# Reshaping a minibinder against an entomopoxvirus sulfhydryl oxidase

A glutamate sits among leucines, isoleucines and aromatic rings on one helix of the Entomopoxvirinae sulfhydryl oxidase, a negative charge in a largely oily neighbourhood. An 86-residue helical minibinder covers this surface and reaches onto the adjoining helices and loops. Every structure and outcome here comes from a prediction model, with no binding measured.

Target sequence: MDPKLWGAGAWLIIFELIYLFINKVNKDRSIYMYEIEKLKKTLYIICSTLPCPTCSEHAKKNINDNSIMSQNDINIILHFFIEMYNQFHSYNIIDRKKINNYWIPSS

Starting binder: MSFEEALAILEKEGGVDRKAVKKLAEDYEGDPYLQILVLMSYVLKQQEDYTRKEVEKVFSQFDDDDEDTRKQKKIVKKVLFGEDDD

A model of the two together, with the target as the first chain:
């Protein structure tokens, strides 16, 4: 199965979920630990359901090798997913600075 | 992982409404990739803190010339906003 067929939808959902988490905790930081645990579980499941079995196994291995499920720094989690996206899509490399401007408002 | 396996896990762990997801996914019966995309979109829908402008802004970062990308964007929008394409 062609990995390109599933990538846009799945990756859009991954990055939008991270963005919504950041917005939510910026408004109410007391929910950070509760929300980041929910986010990490959801992202792991999304990576586990990719229609390309080789891609799904690679994504799960990367999450496990980088201890993402025990990570609590959202910036590290976001950069991990940006790096993983860039590994899969050498022709559609996401500009890290552009993503930060859209999904992590730093200004 | 299959659509049914993922749905079972997300219902148990994330409180996903099995009936609601299955109703949305029935339009794509016979296409497990699209049913999984419906499930993933429903997980995003449960956040309830997204806007059309934000979703469209993120969509603009992905190439629209690809027929599969356009189809995936339509499915995501249908789940999130309940929209038809007008």
């Amino acid at each position: 199965m062609d990995p390109k067929l599933w990538g846009a939808g799945a990756w859009l959902i991954i990055f939008e979920l991270i963005y919504l988490f950041i917005n939510k905790v910026n408004k109410d930081r007391s929910i950070y630990m509760y929300e980041i645990e929910k986010l990490k579980k959801t992202l792991y499941i999304i990576c586990s359901t990719l229609p390309c079995p080789t891609c799904s196994e690679h994504a799960k291995k990367n999450i496990n090798d980088n201890s993402i499920m025990s990570q609590n720094d959202i910036n590290i989690i976001l950069h991990f997913f940006i790096e993983m996206y860039n590994q899969f899509h050498s022709y559609n490399i996401i500009d890290r600075k552009k993503i930060n401007n859209y999904w992590i408002p730093s200004s | 992982m299959s659509f049914e396996e993922a749905l079972a896990i997300l219902e148990k762990e994330g409180g996903v409404d099995r009936k609601a997801v299955k109703k949305l996914a029935e339009d794509y019966e016979g296409d497990p990739y699209l049913q999984i995309l419906v499930l993933m979109s429903y997980v995003l829908k449960q956040q309830e803190d997204y806007t059309r402008k934000e979703v469209e802004k993120v969509f603009s970062q992905f190439d629209d010339d690809d027929e599969d990308t356009r189809k995936q964007k339509k499915i995501v929008k249908k789940v999130l906003f309940g929209e038809d394409d007008d």

That glutamate is the target's E16. The binder's third and fourth helices lie beside it, its first helix meets the target's I45, and its fifth rests near the target's N-terminus. Each candidate makes substitutions in the binder, starting from the best design so far, and is compared with that design.

Candidate 1. L10→D + V55→L + F59→E reduces predicted binding, and the model finds no reliable placement for the binder. Originally, L10 touches the target's I45 and F59 its L12. Pressing carboxylates against those hydrocarbons is probably costly, though the three effects cannot be separated.

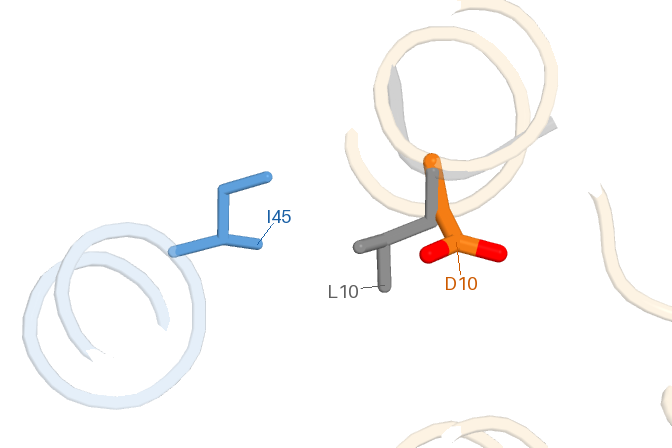
L10→D near target I45, overlaid on the earlier pose, with the old side chain gray, the new one orange and the target blue. Only one of the repeated predictions is pictured each time, with dashes for its possible hydrogen bonds; the text counts only contacts that most of the models share.

Candidate 2. With L10→Y, predicted binding is greatly improved. Leucine reaches only the target's I45, whereas tyrosine lies against I45, I46 and T49 and hydrogen-bonds to T49. A broad ring with a polar tip seems well matched to two isoleucines bordered by a threonine. Y10 is carried forward.

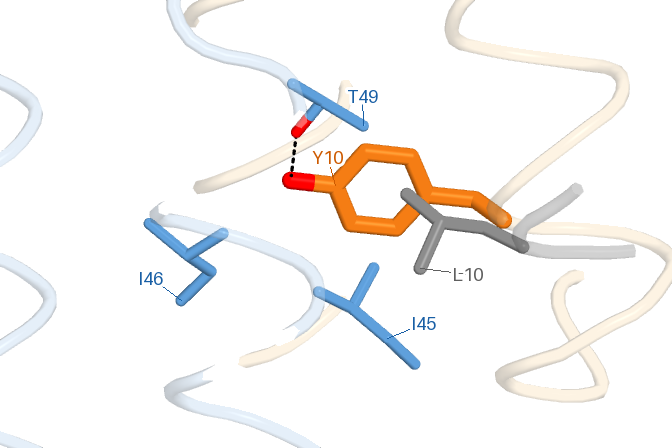
L10→Y with target I45, I46 and T49, the old binder overlaid on the new pose.

Candidate 3. Y10→I + V58→L + F59→L sharply reduces predicted binding, leaving no trustworthy model of the complex. Isoleucine lacks the ring and hydroxyl that engage the target's T49, a likely cause. Reshaping the contacts with the target's L12, F15, E16 and Y19 may also contribute.

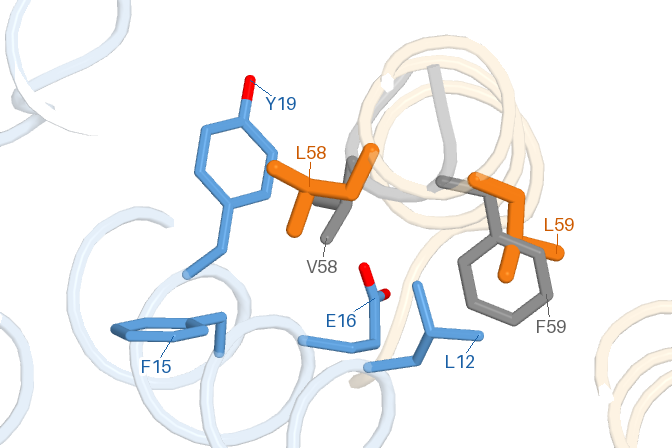
V58→L + F59→L overlaid on the earlier pose, near target L12, F15, E16 and Y19.

Candidate 4. G14→L + S41→A + E54→S brings a large improvement in predicted binding. L14 rests on the target's T42 and I45, where glycine offers almost nothing, while position 41 still only grazes target I13. S54 replaces a negative charge beside target E16 with a hydrogen bond to it. Added packing and relieved repulsion are both plausible causes, though neither is isolated. All three substitutions are kept.

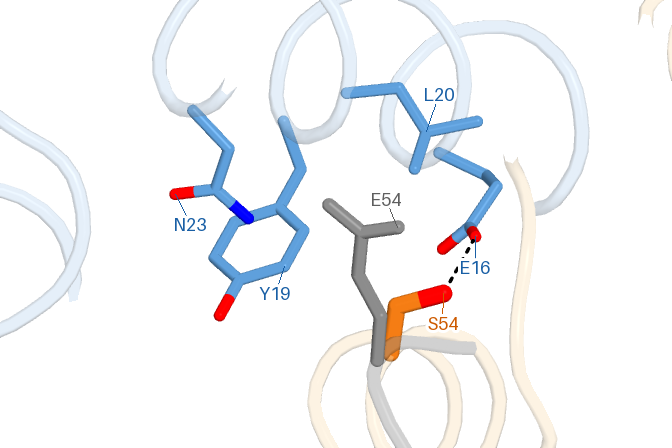
E54→S with target E16, Y19, L20 and N23.

Candidate 5. D49→E leaves predicted binding essentially unchanged. The longer acid keeps the salt bridge to the target's K24 but gives up contact with its L20. D49 stays.

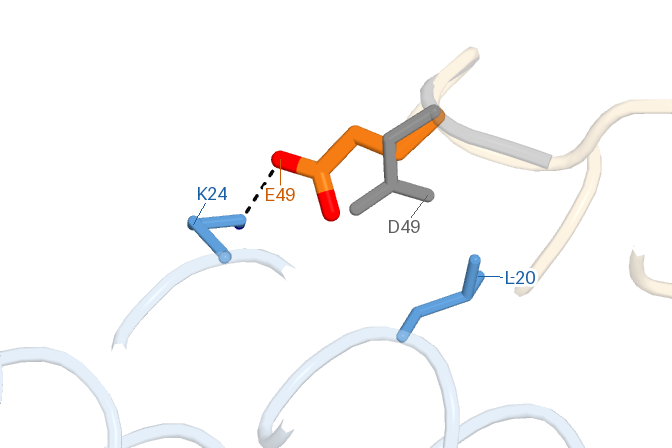
D49→E beside target L20 and K24.

Candidate 6. After M1→Y + V58→W + Q61→D, predicted binding is reduced. Unlike valine, W58 reaches the target's L12, I99 and Y102 but misses E16 and Y19. Position 61 trades target W103 for a salt bridge to K98. The binder's Y10 also loses its hold on target T49, so the new contacts may displace more valuable ones.

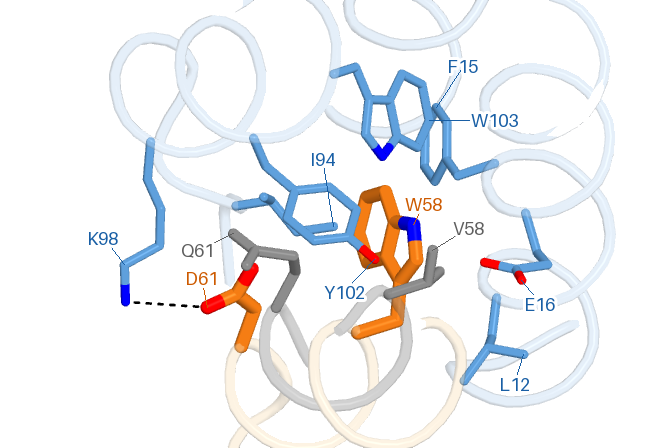
V58→W + Q61→D among target L12, F15, K98, Y102 and W103.

Candidate 7. I9→W makes little difference to predicted binding. Tryptophan keeps the target's I45 and T49 and adds S48, but the binder's M1 loses a backbone hydrogen bond to target P51. Gains and losses may cancel, and I9 remains.

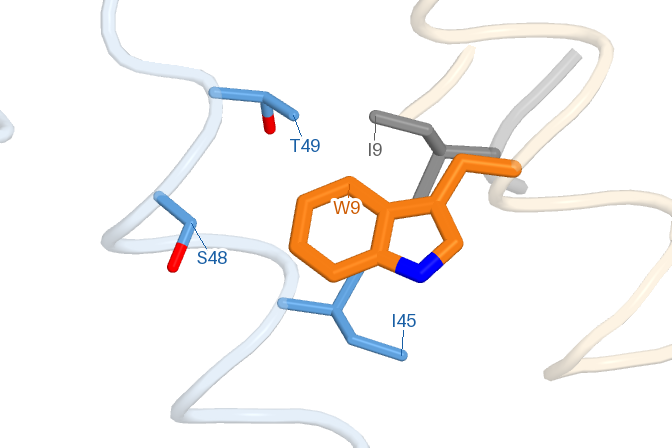
I9→W against target I45, S48 and T49.

Candidate 8. L44→H + V55→K + D63→H strongly reduces predicted binding. Leucine 44 sits on the target's I13, E16 and L17, and the more polar histidine loses I13. The binder's S54 and D49 also lose their bonds to target E16 and K24, respectively. Positions 55 and 63 have little contact before or after, which makes H44 the leading suspect.

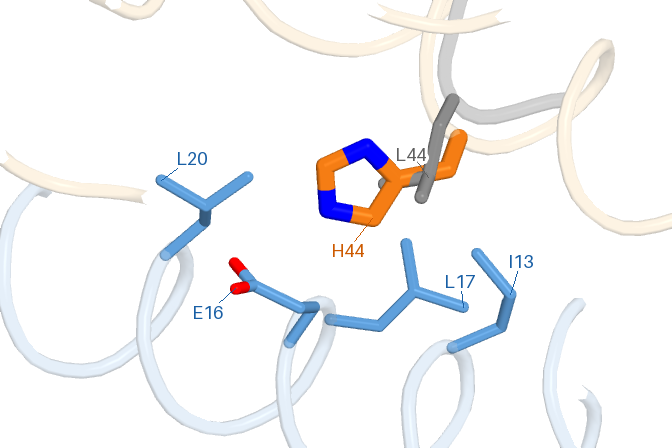
L44→H with target I13, E16, L17 and L20.

Candidate 9. Y33→G improves predicted binding. Tyrosine leans on the target's P51, which glycine scarcely reaches. However, the binder's P32 now meets the target's M1, and binder Q72 gains hydrogen bonds to the backbone of target K4 and G7. Removing the ring may let the target's N-terminal segment settle closer. G33 joins the best design so far.

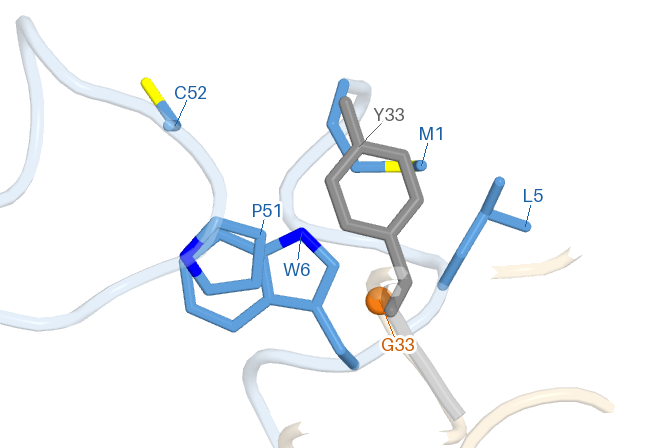
Y33→G near target M1, L5, W6, P51 and C52.

Candidate 10. With L44→H + V58→I + Q72→D, predicted binding is reduced. Glutamine 72 hydrogen-bonds along the target's backbone between K4 and G9. Aspartate, shorter and lacking an amide donor, keeps that bonding only at G9. H44 bonds to target E16 but leaves L17, while I58 keeps valine's partners, so positions 72 and 44 are the likelier causes.

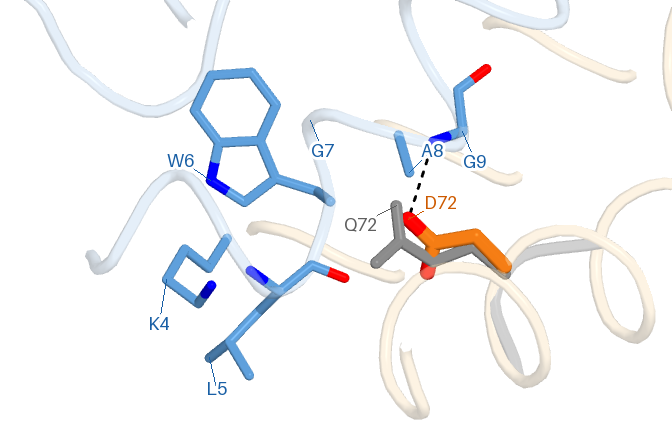
Q72→D alongside target residues K4 through G9.

Candidate 11. Y50→I leaves predicted binding about the same. Isoleucine sits more closely against the target's E16 and L20, but the binder's D49 loses its salt bridge to target K24, perhaps offsetting the gain. Y50 is retained.

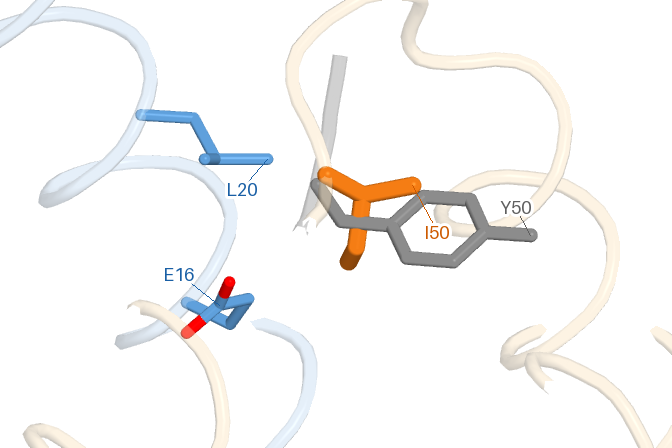
Y50→I beside target E16 and L20.

Candidate 12. For F59→V, predicted binding is virtually unchanged. Valine still touches the target's L12, suggesting that this hydrophobic contact needs no aromatic ring. The design keeps F59.

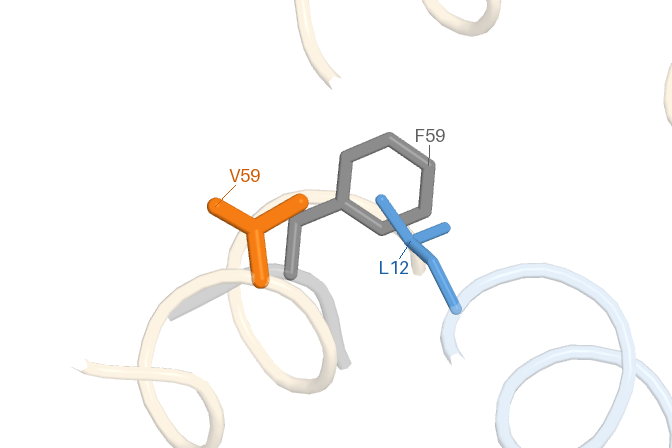
F59→V next to target L12.

Candidate 13. M1→I + D31→N + M40→Y reduces predicted binding. Position 1 keeps its contacts and position 31 stays off the interface. Y40 retains methionine's partners, the target's A10, I13 and I46, and adds a hydrogen bond to the backbone of T49. Yet contacts with target L17, L20 and I45 disappear elsewhere, possibly because the rigid ring shifts the binder.

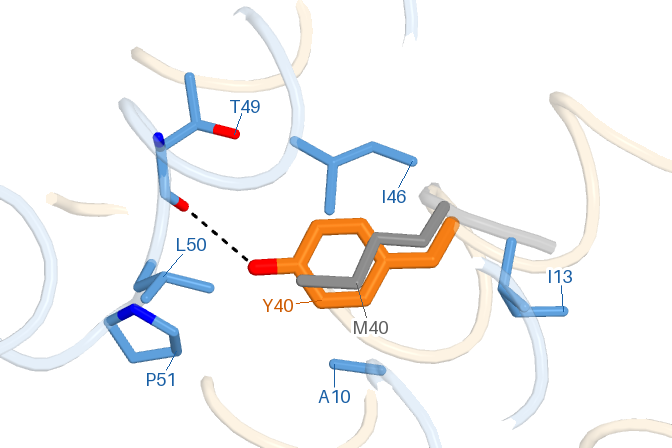
M40→Y among target A10, I13, I46 and T49.

Candidate 14. E13→G has no appreciable effect on predicted binding. The salt bridge to the target's K41 and the contact with its I45 vanish, while a backbone hydrogen bond to K41 survives. The side chain appears dispensable, though E13 stays.

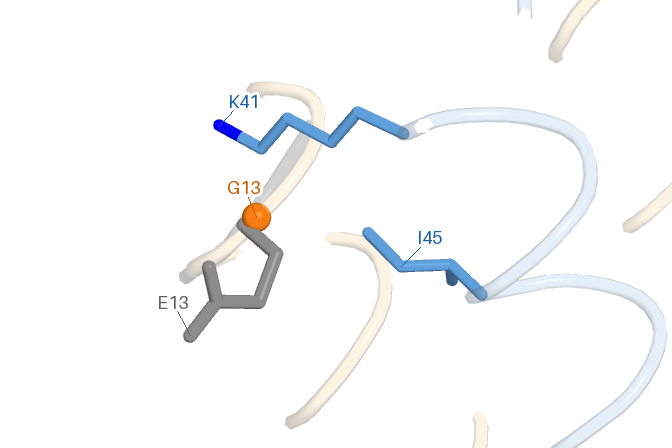
E13→G with target K41 and I45.

Candidate 15. E13→D + F59→I + D63→E leaves predicted binding roughly unchanged. D13 lacks the salt bridge to the target's K41, I59 still meets its L12, and E63 gives up its K97. These positions seem tolerant of similar chemistry, and none of the substitutions is kept.

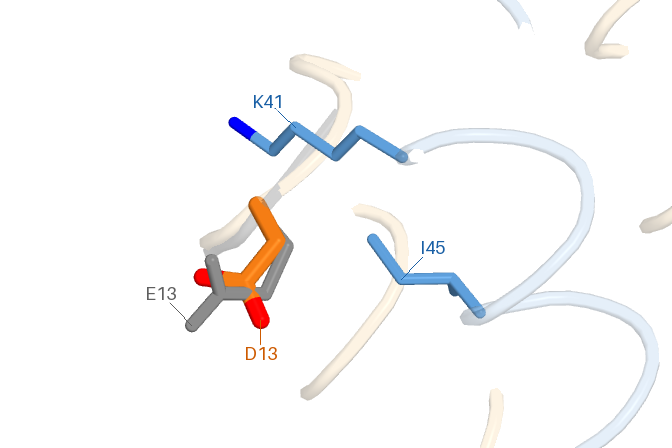
E13→D with target K41 and I45.

Candidate 16. With L39→D + M40→W + F62→Y, predicted binding is greatly reduced and the binder's placement becomes uncertain. W40 may crowd the target's A10, I13 and I46, and Y62 would bring a hydroxyl toward its W11, L12, F15 and Y85. L39 has no stable target contact, so aspartate there might instead disturb the binder's fold.

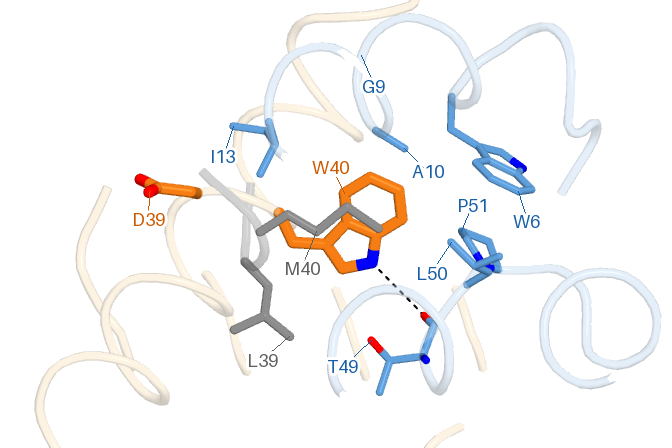
M40→W + L39→D near target W6, G9, A10, I13 and T49.

Candidate 17. A6→R yields much the same predicted binding. Alanine only brushes the target's T49, whereas arginine hydrogen-bonds to the backbone of T49 and L50. The binder's M1 lets go of that same loop, so one anchor apparently replaces another. A6 remains.

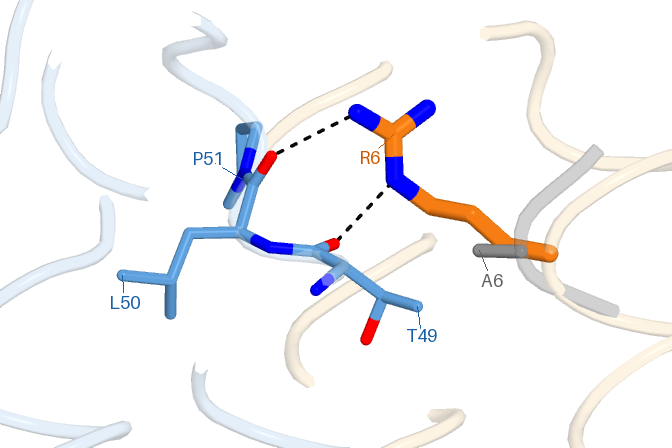
A6→R at target T49, L50 and P51.

Candidate 18. After D64→Y, predicted binding is effectively unchanged. Aspartate has no lasting partner, while tyrosine hydrogen-bonds to the target's Y85 and touches its N92. Binder Q61 loses target W103, but the contacts do not clearly explain the absence of a gain. D64 stays.

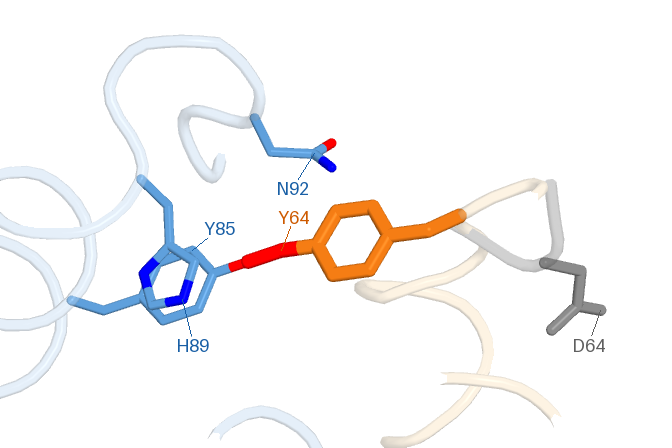
D64→Y with target Y85, H89 and N92, the old binder overlaid on the new pose.

Candidate 19. L44→G + F59→Y + D68→S reduces predicted binding. Glycine gives up nearly all of leucine's contact with the target's I13, E16 and L17. Y59 still touches target L12, and S68 swaps a salt bridge with target K4 for a bond to its backbone. The gap at position 44 is a plausible cause, though that position never changes alone.

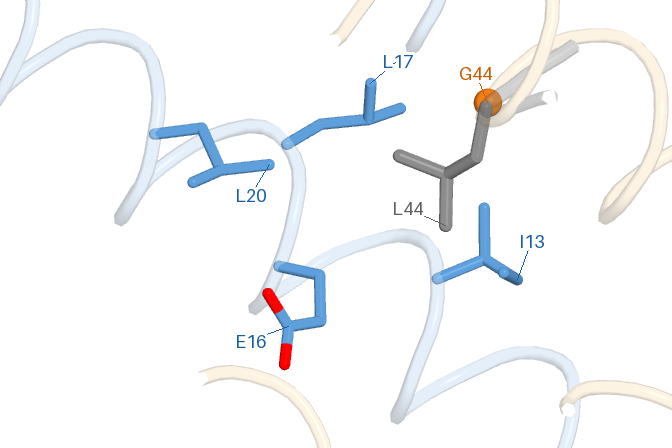
L44→G with target I13, E16, L17 and L20.

The best design overall is candidate 9, which carries L10→Y + G14→L + Y33→G + S41→A + E54→S. Its predicted binding is greatly improved over the start, and its interface is modelled with confidence.

Final binder: MSFEEALAIYEKELGVDRKAVKKLAEDYEGDPGLQILVLMAYVLKQQEDYTRKSVEKVFSQFDDDDEDTRKQKKIVKKVLFGEDDD

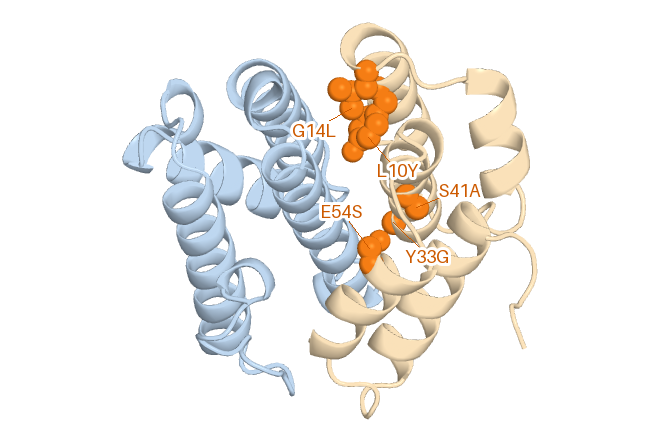
The final complex, with the target pale blue, the binder pale orange and side chains that differ from the start as orange spheres.

The predictions favor a binder that covers this target's hydrophobic surface and meets its polar groups with hydrogen bonds. The clearest evidence supports tyrosine at binder position 10, against target I45, I46 and T49, and glycine rather than tyrosine at 33, near the target's N-terminus. Leucine at 14 and a small, neutral hydrogen-bonding side chain at 54, facing target E16, are favored as part of a group.

The modelled interface also rests on the binder's hydrophobic M40, L44, V58 and F62, and on the amide of Q72, which grips the target's backbone. Position 59 accepts several hydrophobic shapes, while the substitutions tried at 6, 9, 13, 49, 50 and 64 offer no predicted advantage. Judging from combined substitutions, the things to avoid are acids at 10, 59 and 72, large rings at 40 and 58, and histidine or glycine in place of L44.